# Reading a Two-Helix Binder Against a Monooxygenase

Let's begin with a tyrosine. It sits on a helix of our target, an antibiotic biosynthesis monooxygenase from Flavobacterium sp. 5, with acidic residues close by, so one small patch offers an aromatic ring, hydrogen-bonding groups and negative charge. Any binder landing here must satisfy all three.

Target sequence: MIFYKDLVFDFENFTIVIIKKIKTMKSYCNLSFIIVLVLLFTQSKIYGQKEKTSVKKSNATEMENQDTTTNTVYFIDKFYVPKSSVNEFKQKANYNRTFIKTLAGYINGEAFEQTDTLGNLTILTIATWENQEYLDNAKSMIQAEFKRAHFNPTEFYQRLNIKLERGVYQELVE

Starting binder, 75 residues: NDDDEEKEEMKEILLLTLQALLAEELKNIRKYRAVKAAQKGDDDEEAKEEMAENAEAIAAIKESIEIVKALQKML

That tyrosine is the target's Tyr134, and its acidic neighbours are Glu130 and Glu133. In the starting model, binder helix 1 runs past them: the backbones of binder Leu22 and Leu26 hydrogen-bond to Tyr134, and binder Arg33 pairs with Glu130. Further along, both binder helices rest on a greasy target helix containing Leu31, Ile34 and Ile35.

The structures are predicted, and every verdict on binding comes from a score computed on a predicted interface; nothing here has been measured. At each step we compare mutations with the baseline, the best design so far.

## The greasy faces of the two helices

First, Leu14Trp on binder helix 1. It is predicted to bind far worse, and the baseline stays. Leu14 packs on the target's Ile35; with tryptophan, the model no longer settles on a reliable interface. A likely reason is size: the indole may be too bulky for the space leucine fills.

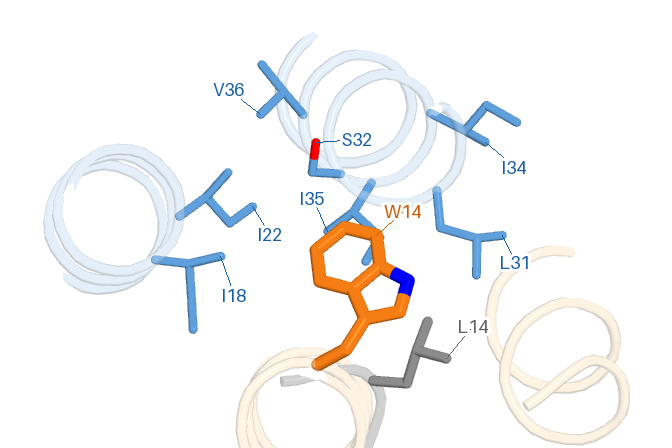
Leu14Trp laid onto the earlier design's pose, with the old side chain in gray, the new one in orange and target residues including Ile34 and Ile35 in blue. Here and below, any dashes link polar atoms that lie close in one sampled model; the description keeps to bonds found in a majority of the models.

Now binder helix 2, with Leu71His. This mutation is predicted to destabilize the complex strongly, so we keep the baseline. Leu71 packs on the target's Leu31 and Ile34, and the histidine version gives no trustworthy contacts to read. Plausibly, a polar ring is a poor partner for two aliphatic side chains.

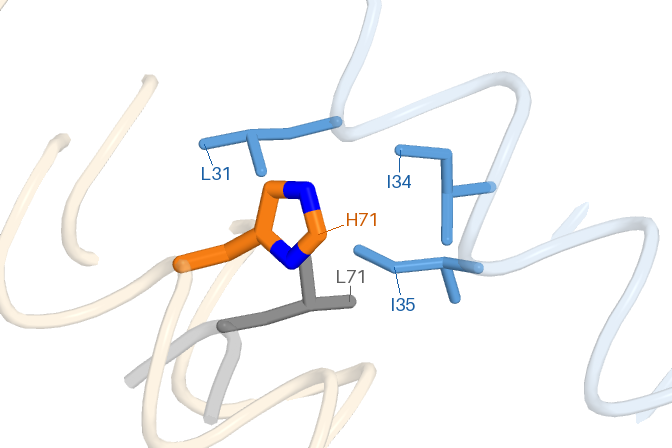
Leu71His laid onto the earlier design's pose, beside the target's Leu31, Ile34 and Ile35.

## The 103–106 loop and Glu130

Next comes Gln19His on helix 1. It outperforms the baseline in silico and becomes the new baseline. Gln19 packs on the target's Leu103, Ala104 and Met141 and hydrogen-bonds to Asn137. His19 keeps that packing, adds Tyr4 and Asn137 to it, and trades the old hydrogen bond for one to the backbone of Ala104. Histidine may suit this mixed surface because it is both aromatic and polar.

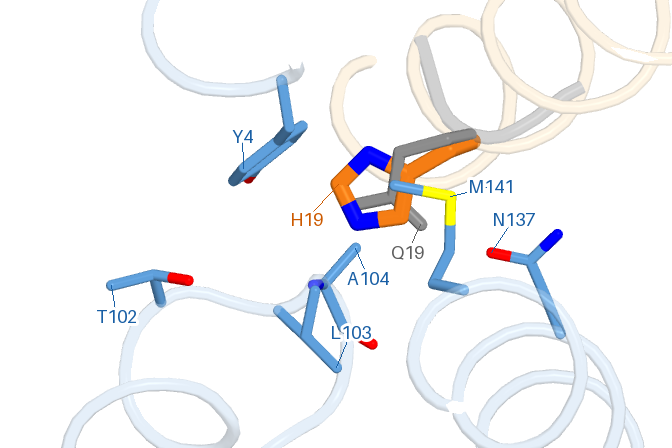
Gln19His near the target's Leu103, Ala104, Asn137 and Met141.

Arg30Gln, further along helix 1, is predicted to bind about as well as the baseline, which stays. Arg30 forms a salt bridge with the target's Glu130; Gln30 holds no steady contact. Perhaps the loss is cheap because binder Arg33 also pairs with Glu130.

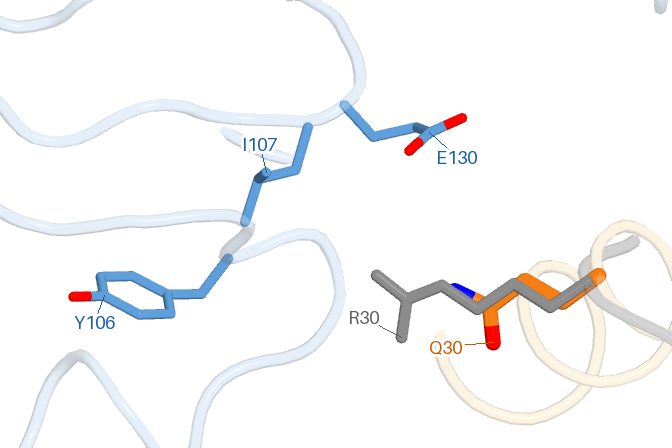
Arg30Gln near the target's Tyr106, Ile107 and Glu130.

## Across both helices

Here four mutations arrive together: Met10Leu + Leu15His + Leu21Asn + Lys69Asn. The set is predicted to bind far worse and is dropped. In the baseline, Met10 packs on the target's Met25, Leu31 and Ile35, Leu15 on Ser140 and Met141, and Leu21 on Phe11 and Thr42, while Lys69 on helix 2 pairs with Glu133. The new model is too uncertain to show which contacts fail. Two leucines become polar and a positive charge disappears, any of which could hurt, but this step cannot separate them.

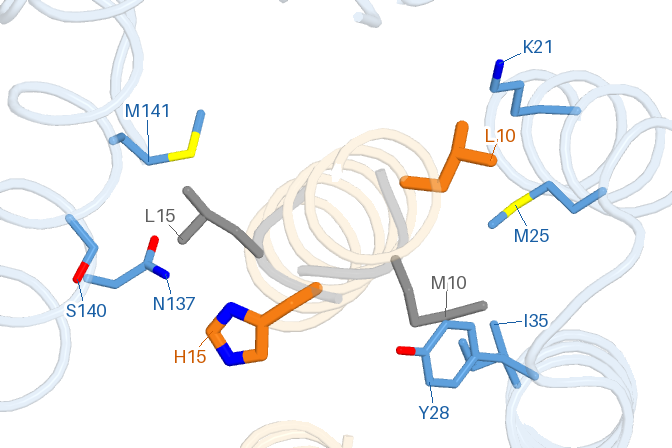
Met10Leu and Leu15His laid onto the earlier design's pose, near target residues including Met25, Ile35, Ser140 and Met141.

Another set follows: Lys7Met + Leu22Phe + Ala55Val + Ile58Val. It underperforms badly in silico, and the baseline holds. Lys7 packs on the target's Tyr28; Leu22 packs on Glu133, Tyr134 and Asn137; Ala55 and Ile58, both on helix 2, pack on Met63. Again no dependable interface emerges. The changes in side-chain size may matter, but no single mutation can be blamed.

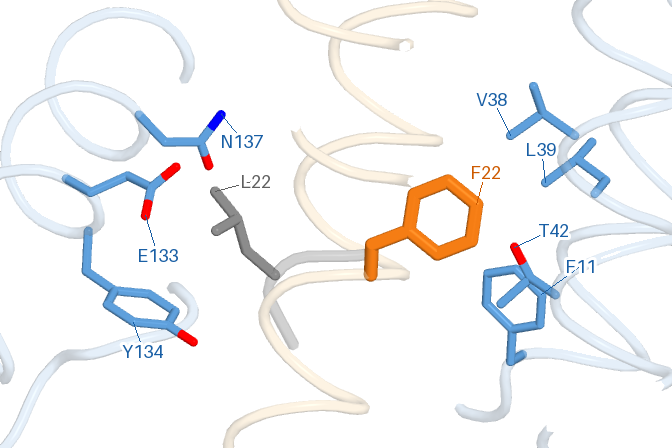
Leu22Phe laid onto the earlier design's pose, near target residues including Glu133, Tyr134 and Asn137.

Ala59Lys, on helix 2, leaves the prediction essentially unchanged, so the baseline stays. Ala59 has no steady target contact, and Lys59 only grazes the target's Asn59. With so little contact before or after, a flat result is unsurprising.

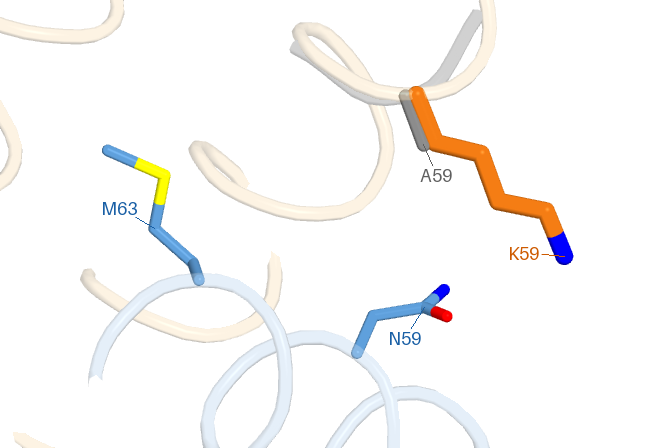
Ala59Lys near the target's Asn59 and Met63.

## Position 19 again, and the charged positions

We return to the histidine with His19Tyr. It is predicted to destabilize the complex severely, and His19 remains. The baseline histidine touches the target's Tyr4, Leu103, Ala104, Asn137 and Met141; with tyrosine, the predicted interface loses its reliability. Size is a reasonable suspect, since tyrosine is bulkier than either histidine or the original glutamine.

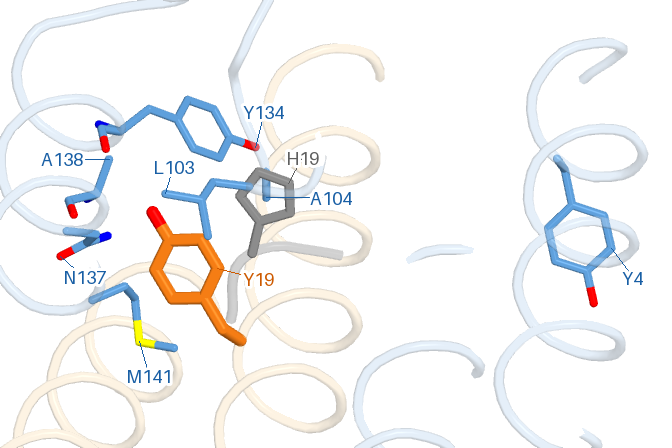
His19Tyr near target residues including Leu103, Ala104, Asn137 and Met141.

Then Glu12Arg + Arg33Gly + Glu56Asp + Lys69Arg, spread over both helices. Together they are predicted to bind far worse, so none is carried forward. Glu12 packs on the target's Met1 and Ile2 and hydrogen-bonds to the backbone of Ile2. Arg33 pairs with Glu130 and Lys69 with Glu133, while Glu56 makes only loose contact around Lys45. Arg33Gly removes a charge facing an acid, a plausible cost, but the mutations are not tested apart here.

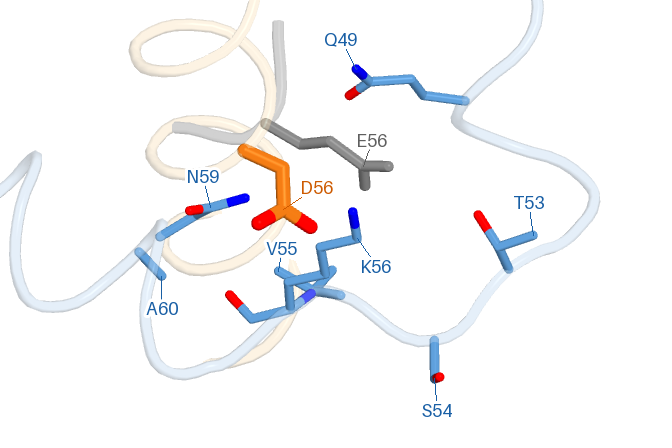
Glu56Asp laid onto the earlier design's pose, near target residues including Gln49, Thr53 and Val55.

Glu12Ala takes one of those positions alone. It is predicted to perform on a par with the baseline, which we keep. The glutamate's contacts with the target's Met1 and Ile2 vanish, and alanine makes no steady ones. Those contacts therefore seem dispensable, although this does not tell us what arginine does there.

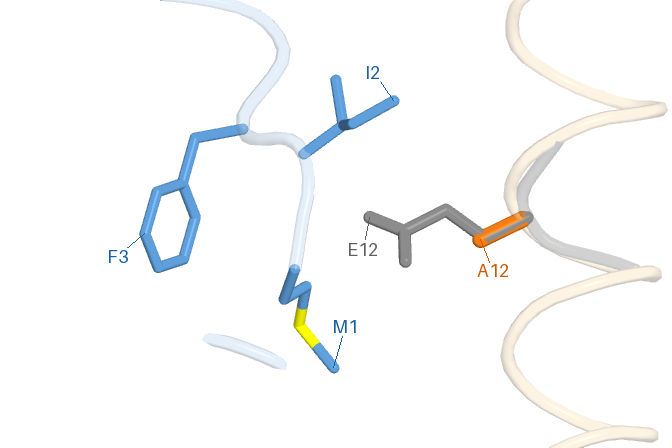
Glu12Ala near the target's Met1, Ile2 and Phe3.

Near the end of helix 1 we try Lys36Ile. The prediction is far worse, and the lysine stays. Lys36 forms a salt bridge with the target's Glu64; the isoleucine model offers no reliable contacts. Placing a greasy side chain where a positive one faced an acid is a likely problem.

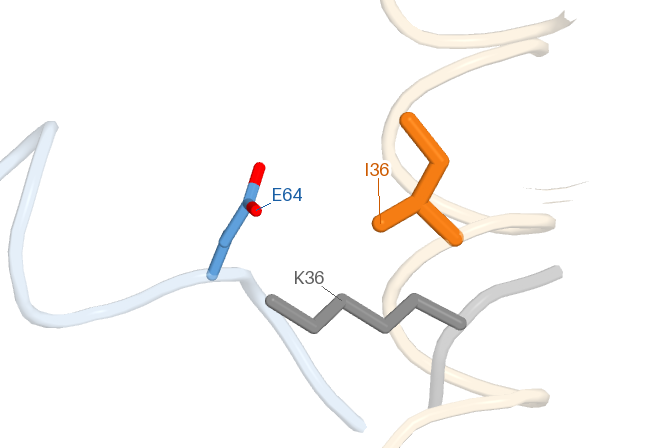
Lys36Ile near the target's Glu64.

## From the 25–28 loop to Asn137

Leu15Gln, on helix 1, underperforms the baseline in silico, plainly rather than drastically, and is not kept. Leu15 packs on the target's Ser140 and Met141. Gln15 still packs on Met141 and hydrogen-bonds to the backbone of Ser140, yet the prediction falls. The new bond may not repay the lost greasy surface.

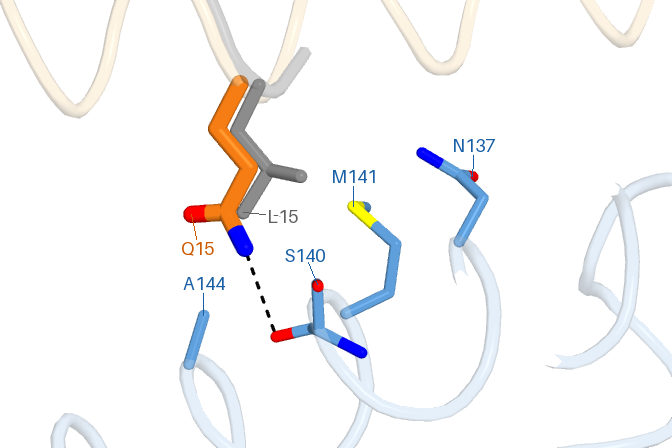
Leu15Gln near the target's Asn137, Ser140, Met141 and Ala144.

One site with rich contacts gets Met10Trp. The complex is predicted to be neither stabilized nor destabilized noticeably, so methionine remains. Trp10 keeps the target's Met25, Leu31 and Ile35, adds Ile22, Tyr28 and Ser32, and hydrogen-bonds to the backbone of Ser27. Elsewhere, binder Glu6 loses Tyr28 and Lys36 loses its bridge to Glu64, which may offset the gains. It also suggests that losing the Lys36 bridge does not by itself explain the Lys36Ile result.

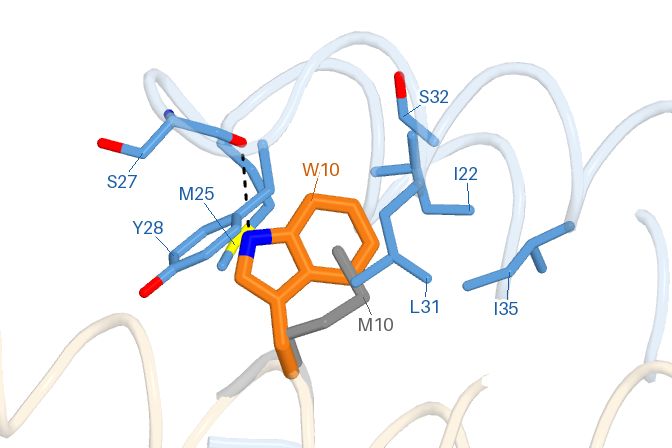
Met10Trp near target residues including Met25, Ser27, Tyr28 and Leu31.

Leu18Gln, also on helix 1, is predicted to bind better and becomes the new baseline. Leu18 merely brushes the target's Asn137; Gln18 packs on it and hydrogen-bonds to it. A polar side chain probably suits this polar neighbour better than leucine does. Binder Glu56 also gains a salt bridge with the target's Lys45, so the local contact may not be the whole story.

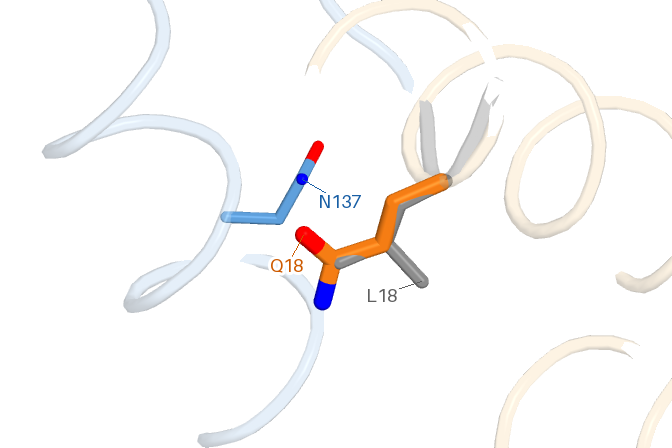
Leu18Gln near the target's Asn137.

## Around Met63 and Glu130

Now Ile29Lys, on helix 1, by itself. It is predicted to match the baseline, which stays in place. Ile29 lightly touches the target's Met63 and Tyr134, and Lys29 lightly touches Asp67, Asn131 and Tyr134. Meanwhile binder Arg30 loses its bridge to Glu130, and Tyr32 loses contacts with Ala60 and Glu64. The added charge may simply be balanced by these losses.

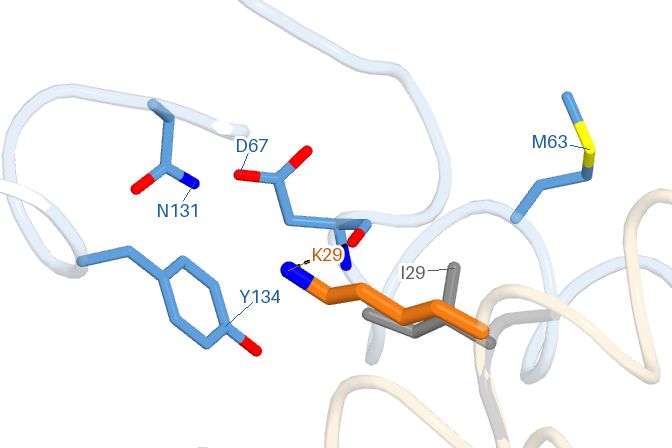
Ile29Lys near the target's Met63, Asp67, Asn131 and Tyr134.

The same mutation returns in company: Ala20Gly + Leu26Met + Ile29Lys + Ala60Thr. This set outperforms the baseline in silico, and all four are carried forward. Lys29 now packs on the target's Met63 and pairs with Glu130. Met26 keeps Leu26's contacts with Glu130 and Tyr134, including the backbone hydrogen bond, and adds Gly105. Gly20 touches Phe11 and Phe14 more lightly than alanine did, and Thr60, on helix 2, keeps Lys45 but loses Phe41. The lysine's opposite charge fits Glu130, but since Ile29Lys alone was neutral, the gain belongs to the set.

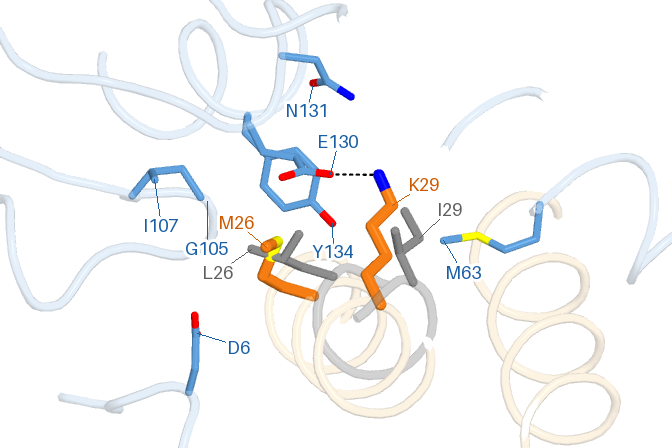
Leu26Met and Ile29Lys near target residues including Met63, Gly105, Glu130 and Tyr134.

## The edge at Glu133 and Asn137

On helix 2, Lys62Arg is predicted to bind about equally well, and the baseline is unchanged. Lys62 barely meets the target's Gln66, whereas Arg62 forms a salt bridge with Glu133. That bridge may add little because binder Lys69 already pairs with the same acid.

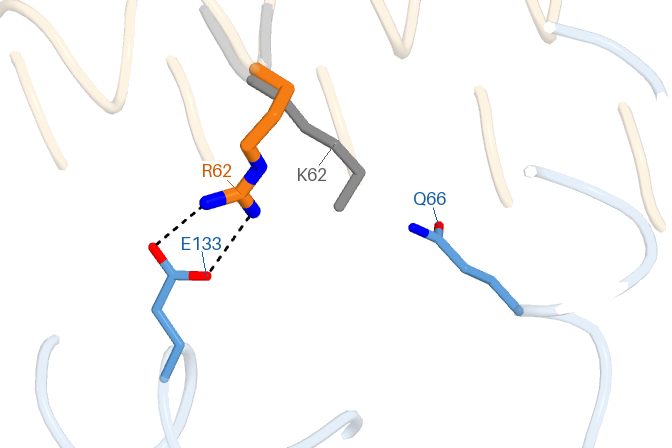
Lys62Arg near the target's Gln66 and Glu133.

Finally for this edge, Gln18Thr. Its predicted binding is indistinguishable from the baseline's, and glutamine stays. Thr18 drops the hydrogen bond and only skims the target's Asn137. Both side chains are polar, so polarity may matter more here than that particular bond.

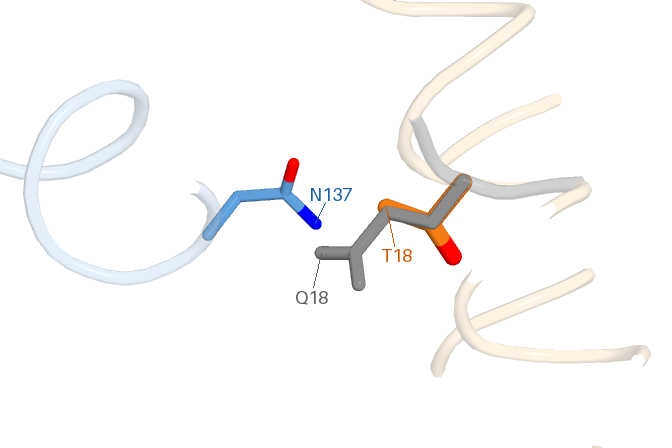
Gln18Thr near the target's Asn137.

The best design is therefore the one carrying Leu18Gln, Gln19His, Ala20Gly, Leu26Met, Ile29Lys and Ala60Thr, and it is predicted to bind far better than the start.

Final binder: NDDDEEKEEMKEILLLTQHGLLAEEMKNKRKYRAVKAAQKGDDDEEAKEEMAENAEAIATIKESIEIVKALQKML

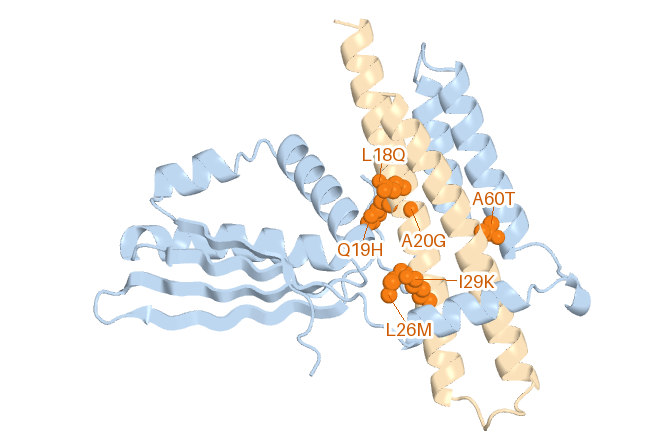
The whole final complex, with the target in pale blue, the binder in pale orange and the side chains that differ from the start shown as orange spheres.

## What this target wants from a binder

The predictions favor a greasy core of moderate size. Leucine works at binder positions 14 and 71, against the target's Ile35 and Ile34; tryptophan at 14 and histidine at 71 are both predicted to be very costly. Leucine is also favored at 15, beside Met141, over glutamine. Position 10 accepts methionine or tryptophan about equally.

Around Asn137, position 18 favors a polar side chain, with glutamine and threonine level and leucine behind. Position 19 favors histidine over glutamine, and tyrosine is best avoided.

Toward the target's acids, the final model uses positive charge: binder Lys29 and Arg33 meet Glu130, Lys36 meets Asp67, and Lys69 meets Glu133. Keep Lys36 rather than isoleucine. Treat the others more cautiously: Arg33 and Lys69 were changed only within sets, and Lys29 helped only in company. Not every charge earns its place, as Arg30Gln and Lys62Arg show. Nor does every contact, as Glu12Ala reminds us: count on what a contact is predicted to contribute, not on its mere presence.